User: The target is the small ribosomal subunit protein bS6 from Bifidobacterium longum, and the starting design is an 82-residue minibinder.

Target sequence: MMSAHKYELMFIADPELDERGLKKLTEQYLELVTKEGGSFDEPDYWGRRKLAYEIAGKTEGNYVVVKYTAEPATSDELDRVLNLNESVIRTKILRKG

Starting binder: DESEVTKKRFDKVLEKINATGAKLRKYAEDKKNGKESEKVSKKDLEALDEALDSFNFSPVPREMLADEIRTIKKMFRILFGQ

Computed backbone of the complex, before any changes:
């Protein structure tokens, strides 16, 4: 755990995902964190909001925030796979400490 | 409860961003249809920067708002040649 750091993730997901689908998607990605020995706080589902301008053909998105602890390599992989998913419109991860 | 305060303040900034976006979309539509409409100004963009500067609660949501503002500024440049 000496190399583990605290991170905050925010991503915007496809508005066509319902609550169950969004939760399933989020939990599947967070398995990368737990698989590598990290941990996460319960995801904070902010809900649907309008986007300032159309992004990838979408005018709305579902916002999710997750705080997690992981090694940098795990966090980099999470960022990478989220950016490849067509149901994920935008992703931001920053290290908190 | 900290989360709820952050959400409210995030939404306040986002509403301002979306209002400017709506003005830009209206301007573009009116111009396409040969109508006159109120131009969006650089002061409108400066107001977005000021709103973002007042959001100091969480780095990641702040960066997401910054991205939205960059999108608005890109639209502005496309419409006004800057």
């Amino acid at each position: 755990m000496m190399s583990a750091h605290k991170y905050e993730l925010m991503f915007i997901a496809d508005p066509e995902l319902d609550e169950r689908g969004l939760k399933k998607l989020t939990e599947q990605y967070l398995e990368l964190v737990t698989k590598e020995g990290g941990s996460f706080d319960e995801p904070d589902y902010w809900g649907r909001r309008k986007l300032a301008y159309e992004i990838a053909g979408k005018t709305e998105g579902n916002y999710v925030v997750v705080k997690y602890t992981a090694e940098p390599a795990t966090s980099d992989e999470l960022d990478r796979v989220l950016n490849l998913n067509e149901s994920v419109i935008r992703t931001k991860i920053l290290r908190k400490g | 409860d900290e989360s709820e305060v952050t959400k409210k303040r995030f939404d306040k900034v986002l509403e301002k961003i979306n209002a400017t976006g709506a003005k830009l979309r209206k301007y573009a539509e009116d111009k396409k249809n040969g109508k006159e409409s109120e131009k969006v100004s650089k002061k409108d963009l400066e107001a977005l920067d000021e709103a973002l500067d007042s959001f100091n609660f969480s780095p990641v949501p702040r960066e997401m708002l910054a991205d939205e503002i960059r999108t608005i500024k890109k639209m502005f440049r496309i419409l006004f040649g800057q």

Where do they meet?

Expert: The site is mostly beta strand. The target's M10, I12, W46 and Y63 offer hydrophobic surface, accompanied by charged E8, D44, R49, R90 and K92 and a loop carrying A52 and Y53. The binder engages it mainly through helices 1 and 3. All structures and outcomes here are model predictions, with no experimental testing behind them.

User: What does T to I at position 71 do?

Expert: The mutant scores about level with the starting design. In helix 3, both threonine and isoleucine rest against the target's Y53, so replacing the hydroxyl with more hydrocarbon brings no new partner. T71 stays.

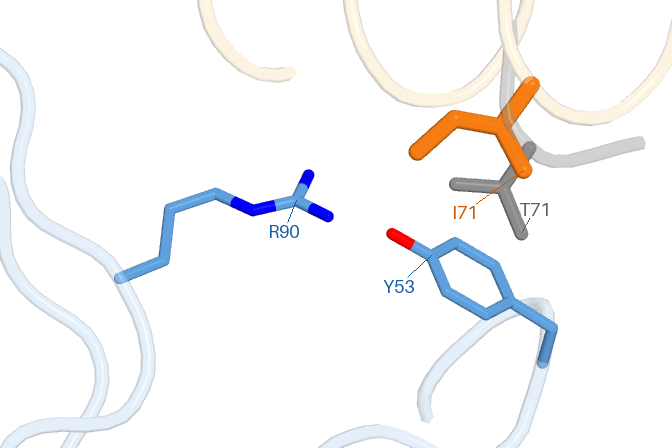
T to I at position 71 near target Y53 and R90, with the old side chain gray, the new orange and target residues blue. The close-ups each come from a single predicted structure, whose polar contacts are dashed; the text goes by what most predictions agree on, which may be fewer bonds.

User: And E to Q at position 63 with M to K at position 75?

Expert: Predicted binding hardly changes. These helix 3 positions still touch target L94 and Y53, respectively. Binder R70 is no longer close to the similarly charged target K92, but binder T71 loses Y53, so the effects may cancel. Neither mutation is kept.

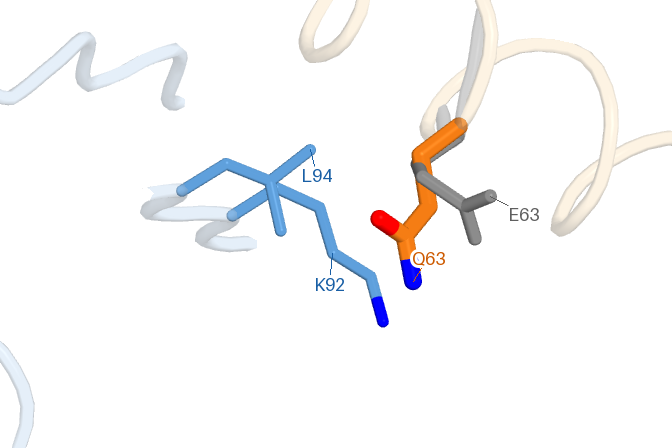
E to Q at position 63, with target K92 and L94.

User: How about K to R at position 7 and D to S at position 11?

Expert: This mutant is expected to be a weaker binder. Helix 1 loses its salt bridges from K7 to target D44 and from D11 to target R49. S11 offers R49 only a hydrogen bond, while R7 brings positive charge near it. Poorer charge pairing is a plausible cause.

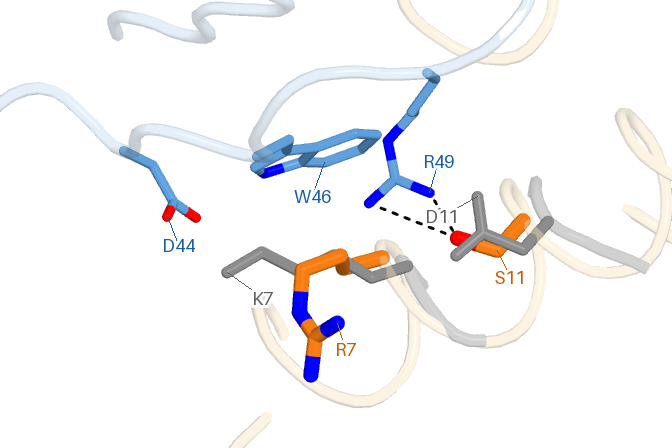
K to R at position 7 and D to S at position 11, with target D44, W46 and R49.

User: What about S to H at position 58 and E to M at position 68?

Expert: The score is essentially unchanged. Loop position 58 loses its hydrogen bond to target E8. In helix 3, M68 trades glutamate's links to target A52 and R90 for nonpolar contact with Y53 and Y63. Binder D67 now pairs with R90, perhaps compensating. The starting design remains the current lead.

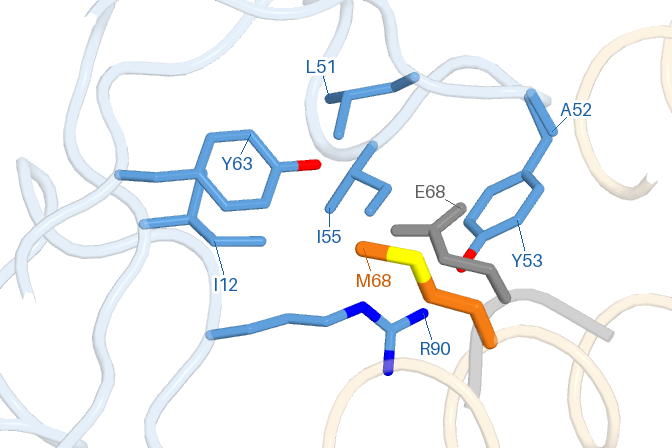
E to M at position 68, with target A52, Y53, Y63 and R90.

User: Next is L to F at position 14 with V to L at position 60.

Expert: That pair is inferior by the score. In helix 1, F14 leaves target R49 for K50, L51 and A52, and binder N18 loses its hydrogen bond to the K50 backbone. In helix 3, L60 exchanges target L94 for L9. Either larger side chain could be disturbing the fit.

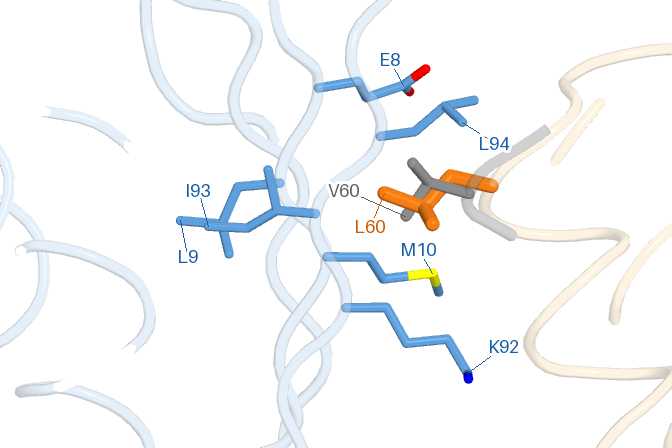
V to L at position 60, with target E8, L9, M10, K92 and L94.

User: What happens with V to A at position 60?

Expert: The mutant is expected to be a stronger binder and becomes the current lead. Valine touches target E8, M10, K92 and L94; alanine touches E8 and L9 and hydrogen-bonds to E8 through its backbone. Binder P59 gains contact with E8 and L94, and binder E63 with K92. The smaller side chain probably lets the start of helix 3 settle closer.

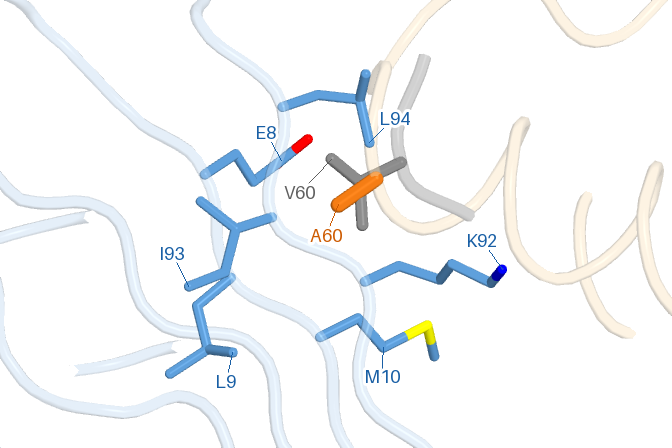
V to A at position 60, with target E8, L9, M10, K92 and L94.

User: And K to R at position 7 alone?

Expert: It ties with the current lead by the score, so K7 stays. Arginine preserves the salt bridge to target D44 and the contact with W46. This casts suspicion on the earlier loss of binder D11, although that mutant had a different background.

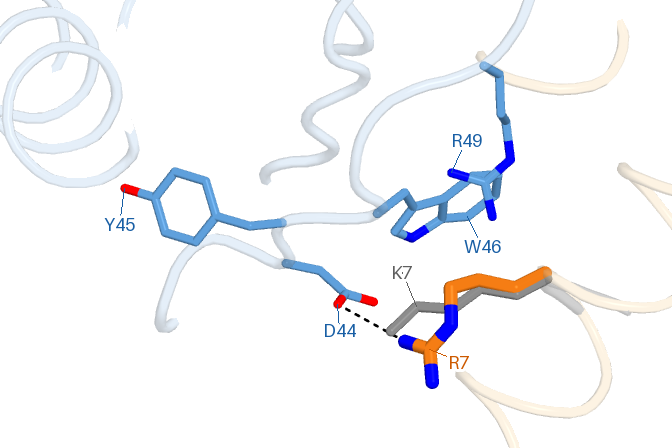
K to R at position 7, with target D44, W46 and R49.

User: What of K to H at position 7 with M to F at position 64?

Expert: Weaker binding is expected. Mostly uncharged H7 hydrogen-bonds to target D44 and W46 but forms no salt bridge. In helix 3, F64 keeps target M10, I12 and R90 while swapping K92 for Y63. Lost charge or the rigid ring could be responsible.

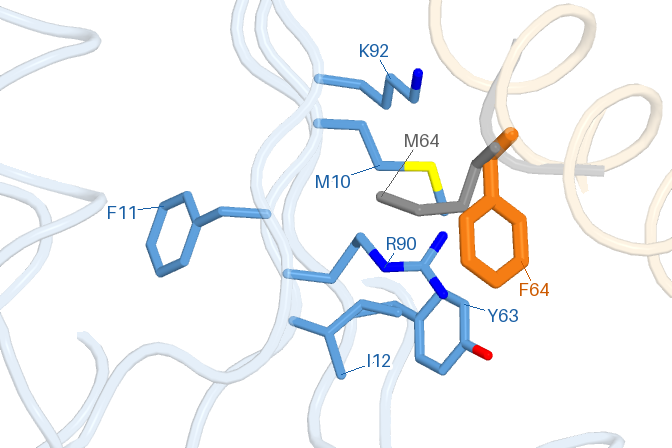
M to F at position 64, with target M10, I12, Y63, R90 and K92.

User: Does I to M at position 17 matter?

Expert: Not appreciably, by the score. In helix 1, methionine leans on target A52, which isoleucine only grazes, but binder E68 shifts its contact from A52 to Y53. It looks like an even trade, and I17 stays.

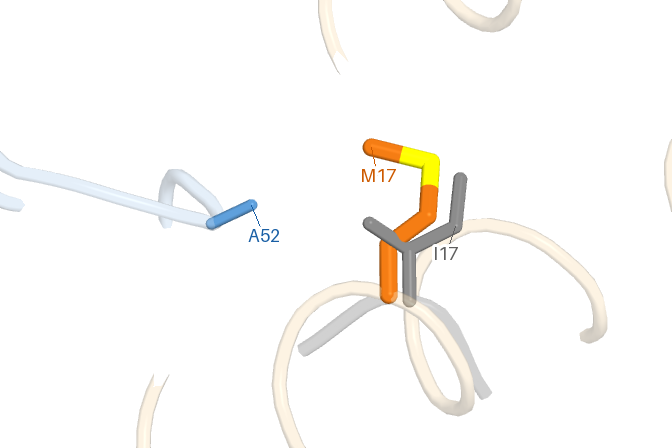
I to M at position 17, with target A52.

User: How do D to L at position 11 and S to F at position 58 fare?

Expert: They are inferior to the current lead by the score. L11 still touches target R49 but cannot pair with its charge. F58 reaches target E8, W46 and K67, where serine merely brushes E8, while binder T6 loses W46. The missing salt bridge is again a suspect, though not isolated.

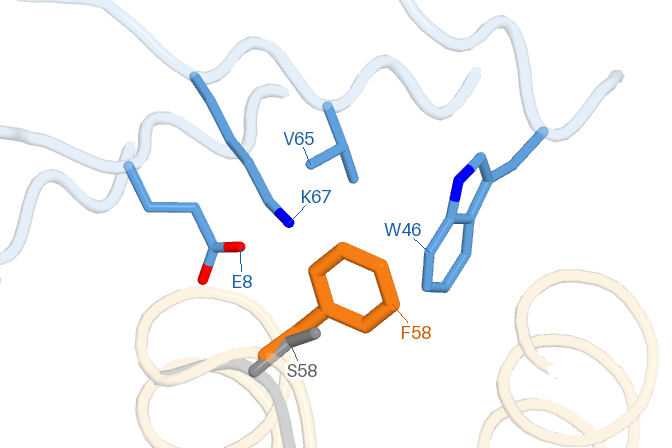
S to F at position 58, with target E8, W46 and K67.

User: And M to F at position 64 with I to R at position 72?

Expert: Here the prediction is a weaker binder. F64 adds target Y63 to methionine's partners, and R72 in helix 3 hydrogen-bonds to the backbone of target A52, which isoleucine hardly reaches. However, binder D11 and L14 no longer lie snugly against target R49. Both mutants containing F64 do worse, hinting that flexible methionine fits better, though neither changes it alone.

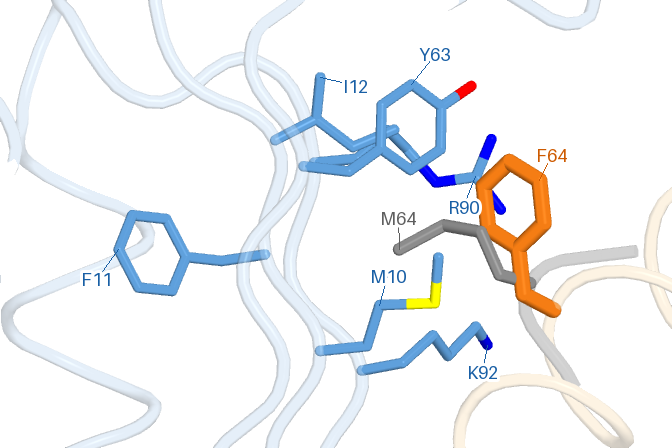
M to F at position 64, with target M10, I12, Y63, R90 and K92.

User: What about P to I at position 61 with E to T at position 68?

Expert: This mutant is superior by the score and becomes the current lead, retaining A60. In helix 3, I61 keeps proline's contacts with target M10 and W46 but drops E8. T68 gives up target A52 and the R90 salt bridge to sit against Y53, and binder F10 gains target R49. Better hydrophobic fit may explain it, but the credit cannot be divided.

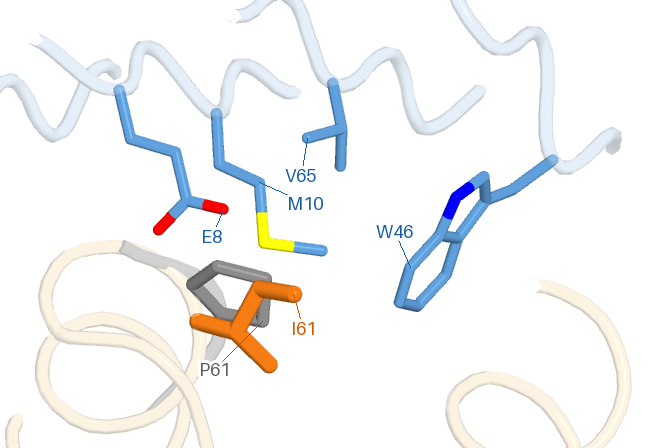
P to I at position 61, with target E8, M10 and W46.

User: What does S to K at position 3 do?

Expert: Expected binding stays about the same. Early in helix 1, serine hydrogen-bonds to target D44, whereas lysine only skims it, so that bond seems dispensable. S3 stays.

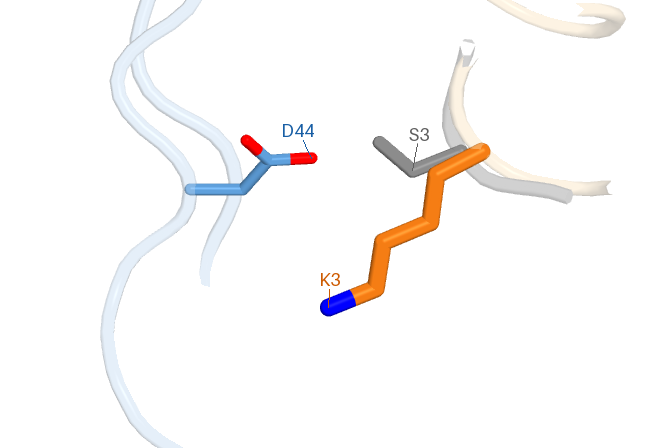
S to K at position 3, with target D44.

User: And E to K at position 36?

Expert: The score barely moves, and E36 is retained. Neither side chain at this loop position makes lasting contact with the target, which probably explains why reversing the charge matters little.

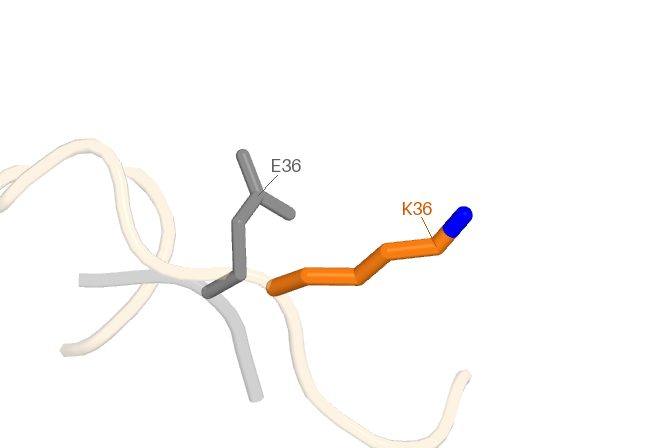
E to K at position 36, with no target residue near enough to draw.

User: How about F to M at position 10 with G to P at position 21?

Expert: The mutant is expected to bind more weakly. The binder's F10 spans target M10, W46, R49 and Y63, whereas methionine holds only W46. P21 gains target A52, but binder R25 loses its hydrogen bond there. Losing the ring and putting proline inside helix 1 are both plausible costs.

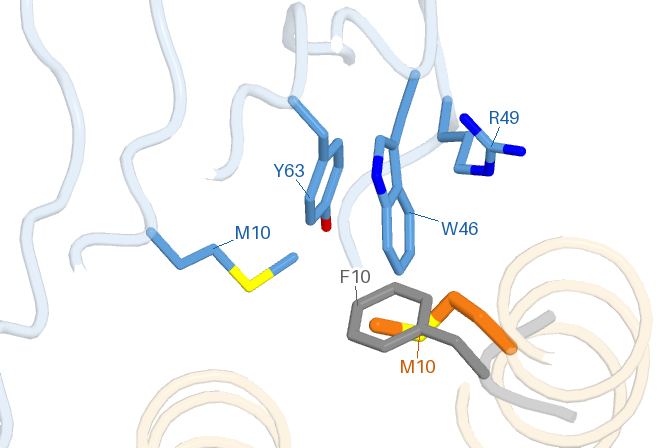
F to M at binder position 10, with target M10, W46, R49 and Y63.

User: What about K to R at position 7 with D to P at position 49?

Expert: No real change in binding is predicted, and neither is adopted. R7 keeps target D44 and W46, though it nears the positive target R49, which binder F10 stops touching. Binder position 49, in helix 2, has no persistent target contact either way.

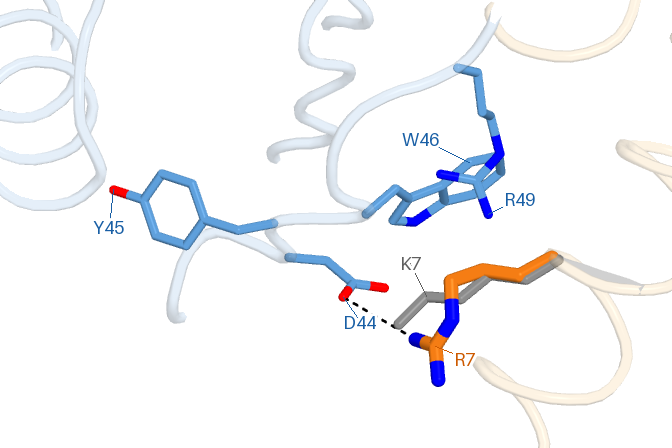
K to R at position 7, with target D44, W46 and R49.

User: And E to L at position 63?

Expert: By the score, it is inferior. Leucine touches target K92 and L94 just as glutamate does, and binder F10 loses target R49. The contacts offer no clear explanation. Since glutamine was tolerated in an earlier pair, a polar side chain may suit this spot.

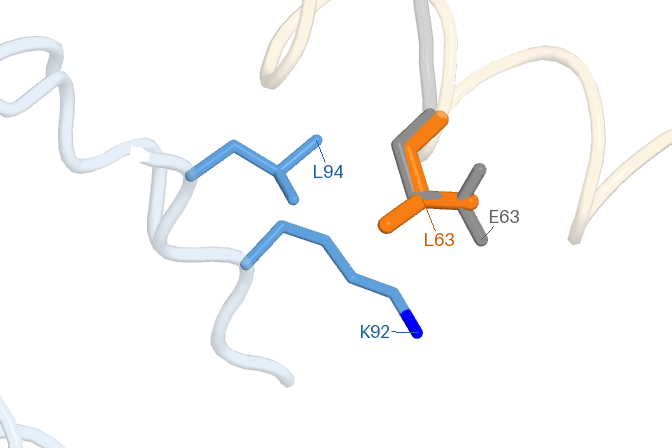
E to L at position 63, with target K92 and L94.

User: What of E to K at position 63 with D to E at position 67?

Expert: A weaker binder is expected. K63 still touches target K92 and L94 but puts positive charge beside K92. In helix 3, D67 forms salt bridges with target R90 and K92, whereas the longer E67 keeps only K92. Either change could hurt the charge matching.

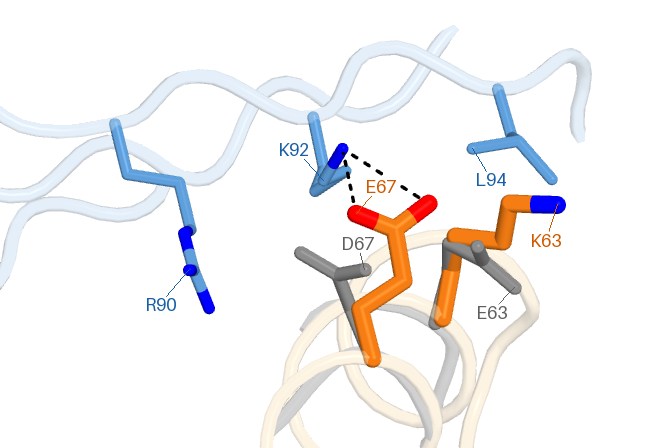
E to K at position 63 and D to E at position 67, with target R90, K92 and L94.

User: And R to N at position 9?

Expert: Predicted binding is much the same, so R9 stays. Neither side chain at this helix 1 position steadily engages the target.

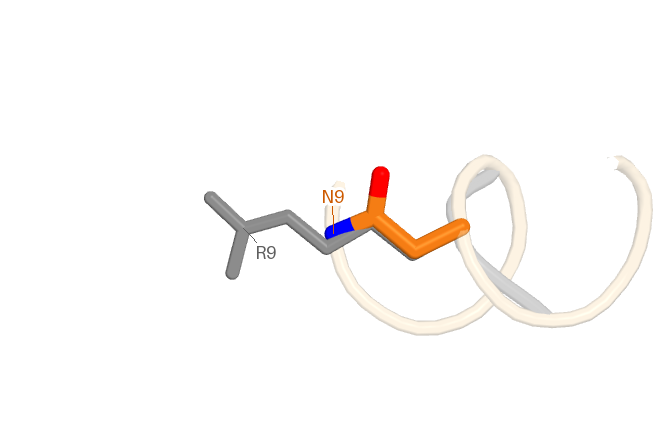
R to N at position 9, with no target residue near enough to draw.

User: Which design is best overall?

Expert: The one carrying V to A at position 60, P to I at position 61 and E to T at position 68. It is far superior to the start by the score, and its modelled interface is confident.

Final binder: DESEVTKKRFDKVLEKINATGAKLRKYAEDKKNGKESEKVSKKDLEALDEALDSFNFSPAIREMLADTIRTIKKMFRILFGQ

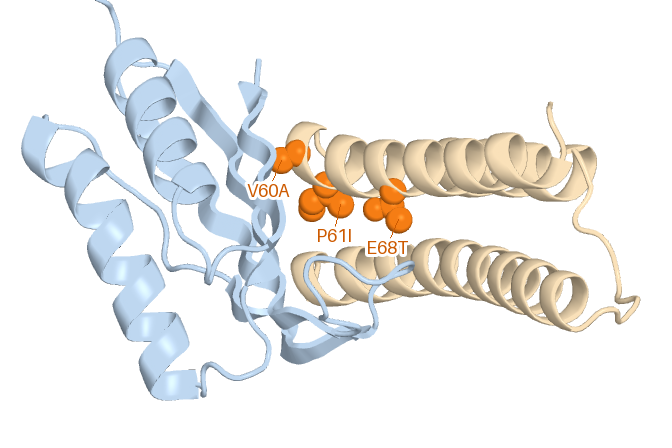
The final complex, with the target pale blue, the binder pale orange and side chains differing from the start as orange spheres.

User: So what does this target want?

Expert: The predictions favor hydrophobic cover for the target's M10, I12 and W46, supplied by the binder's aromatic F10, branched I61 and flexible M64. They favor small alanine at binder position 60, its backbone bonding to target E8, and T68, introduced together with I61, against target Y53.

Around that core, they favor matched charges: binder lysine or arginine at 7 for target D44, aspartate at 11 for R49, and aspartate at 67 for R90 and K92.

They disfavor leucine at binder position 63. With less certainty, because these mutations come in pairs, avoid removing the charge at 7 or 11, lengthening D67, replacing F10, adding bulk at 60 or 64, and placing lysine at 63 or proline inside helix 1.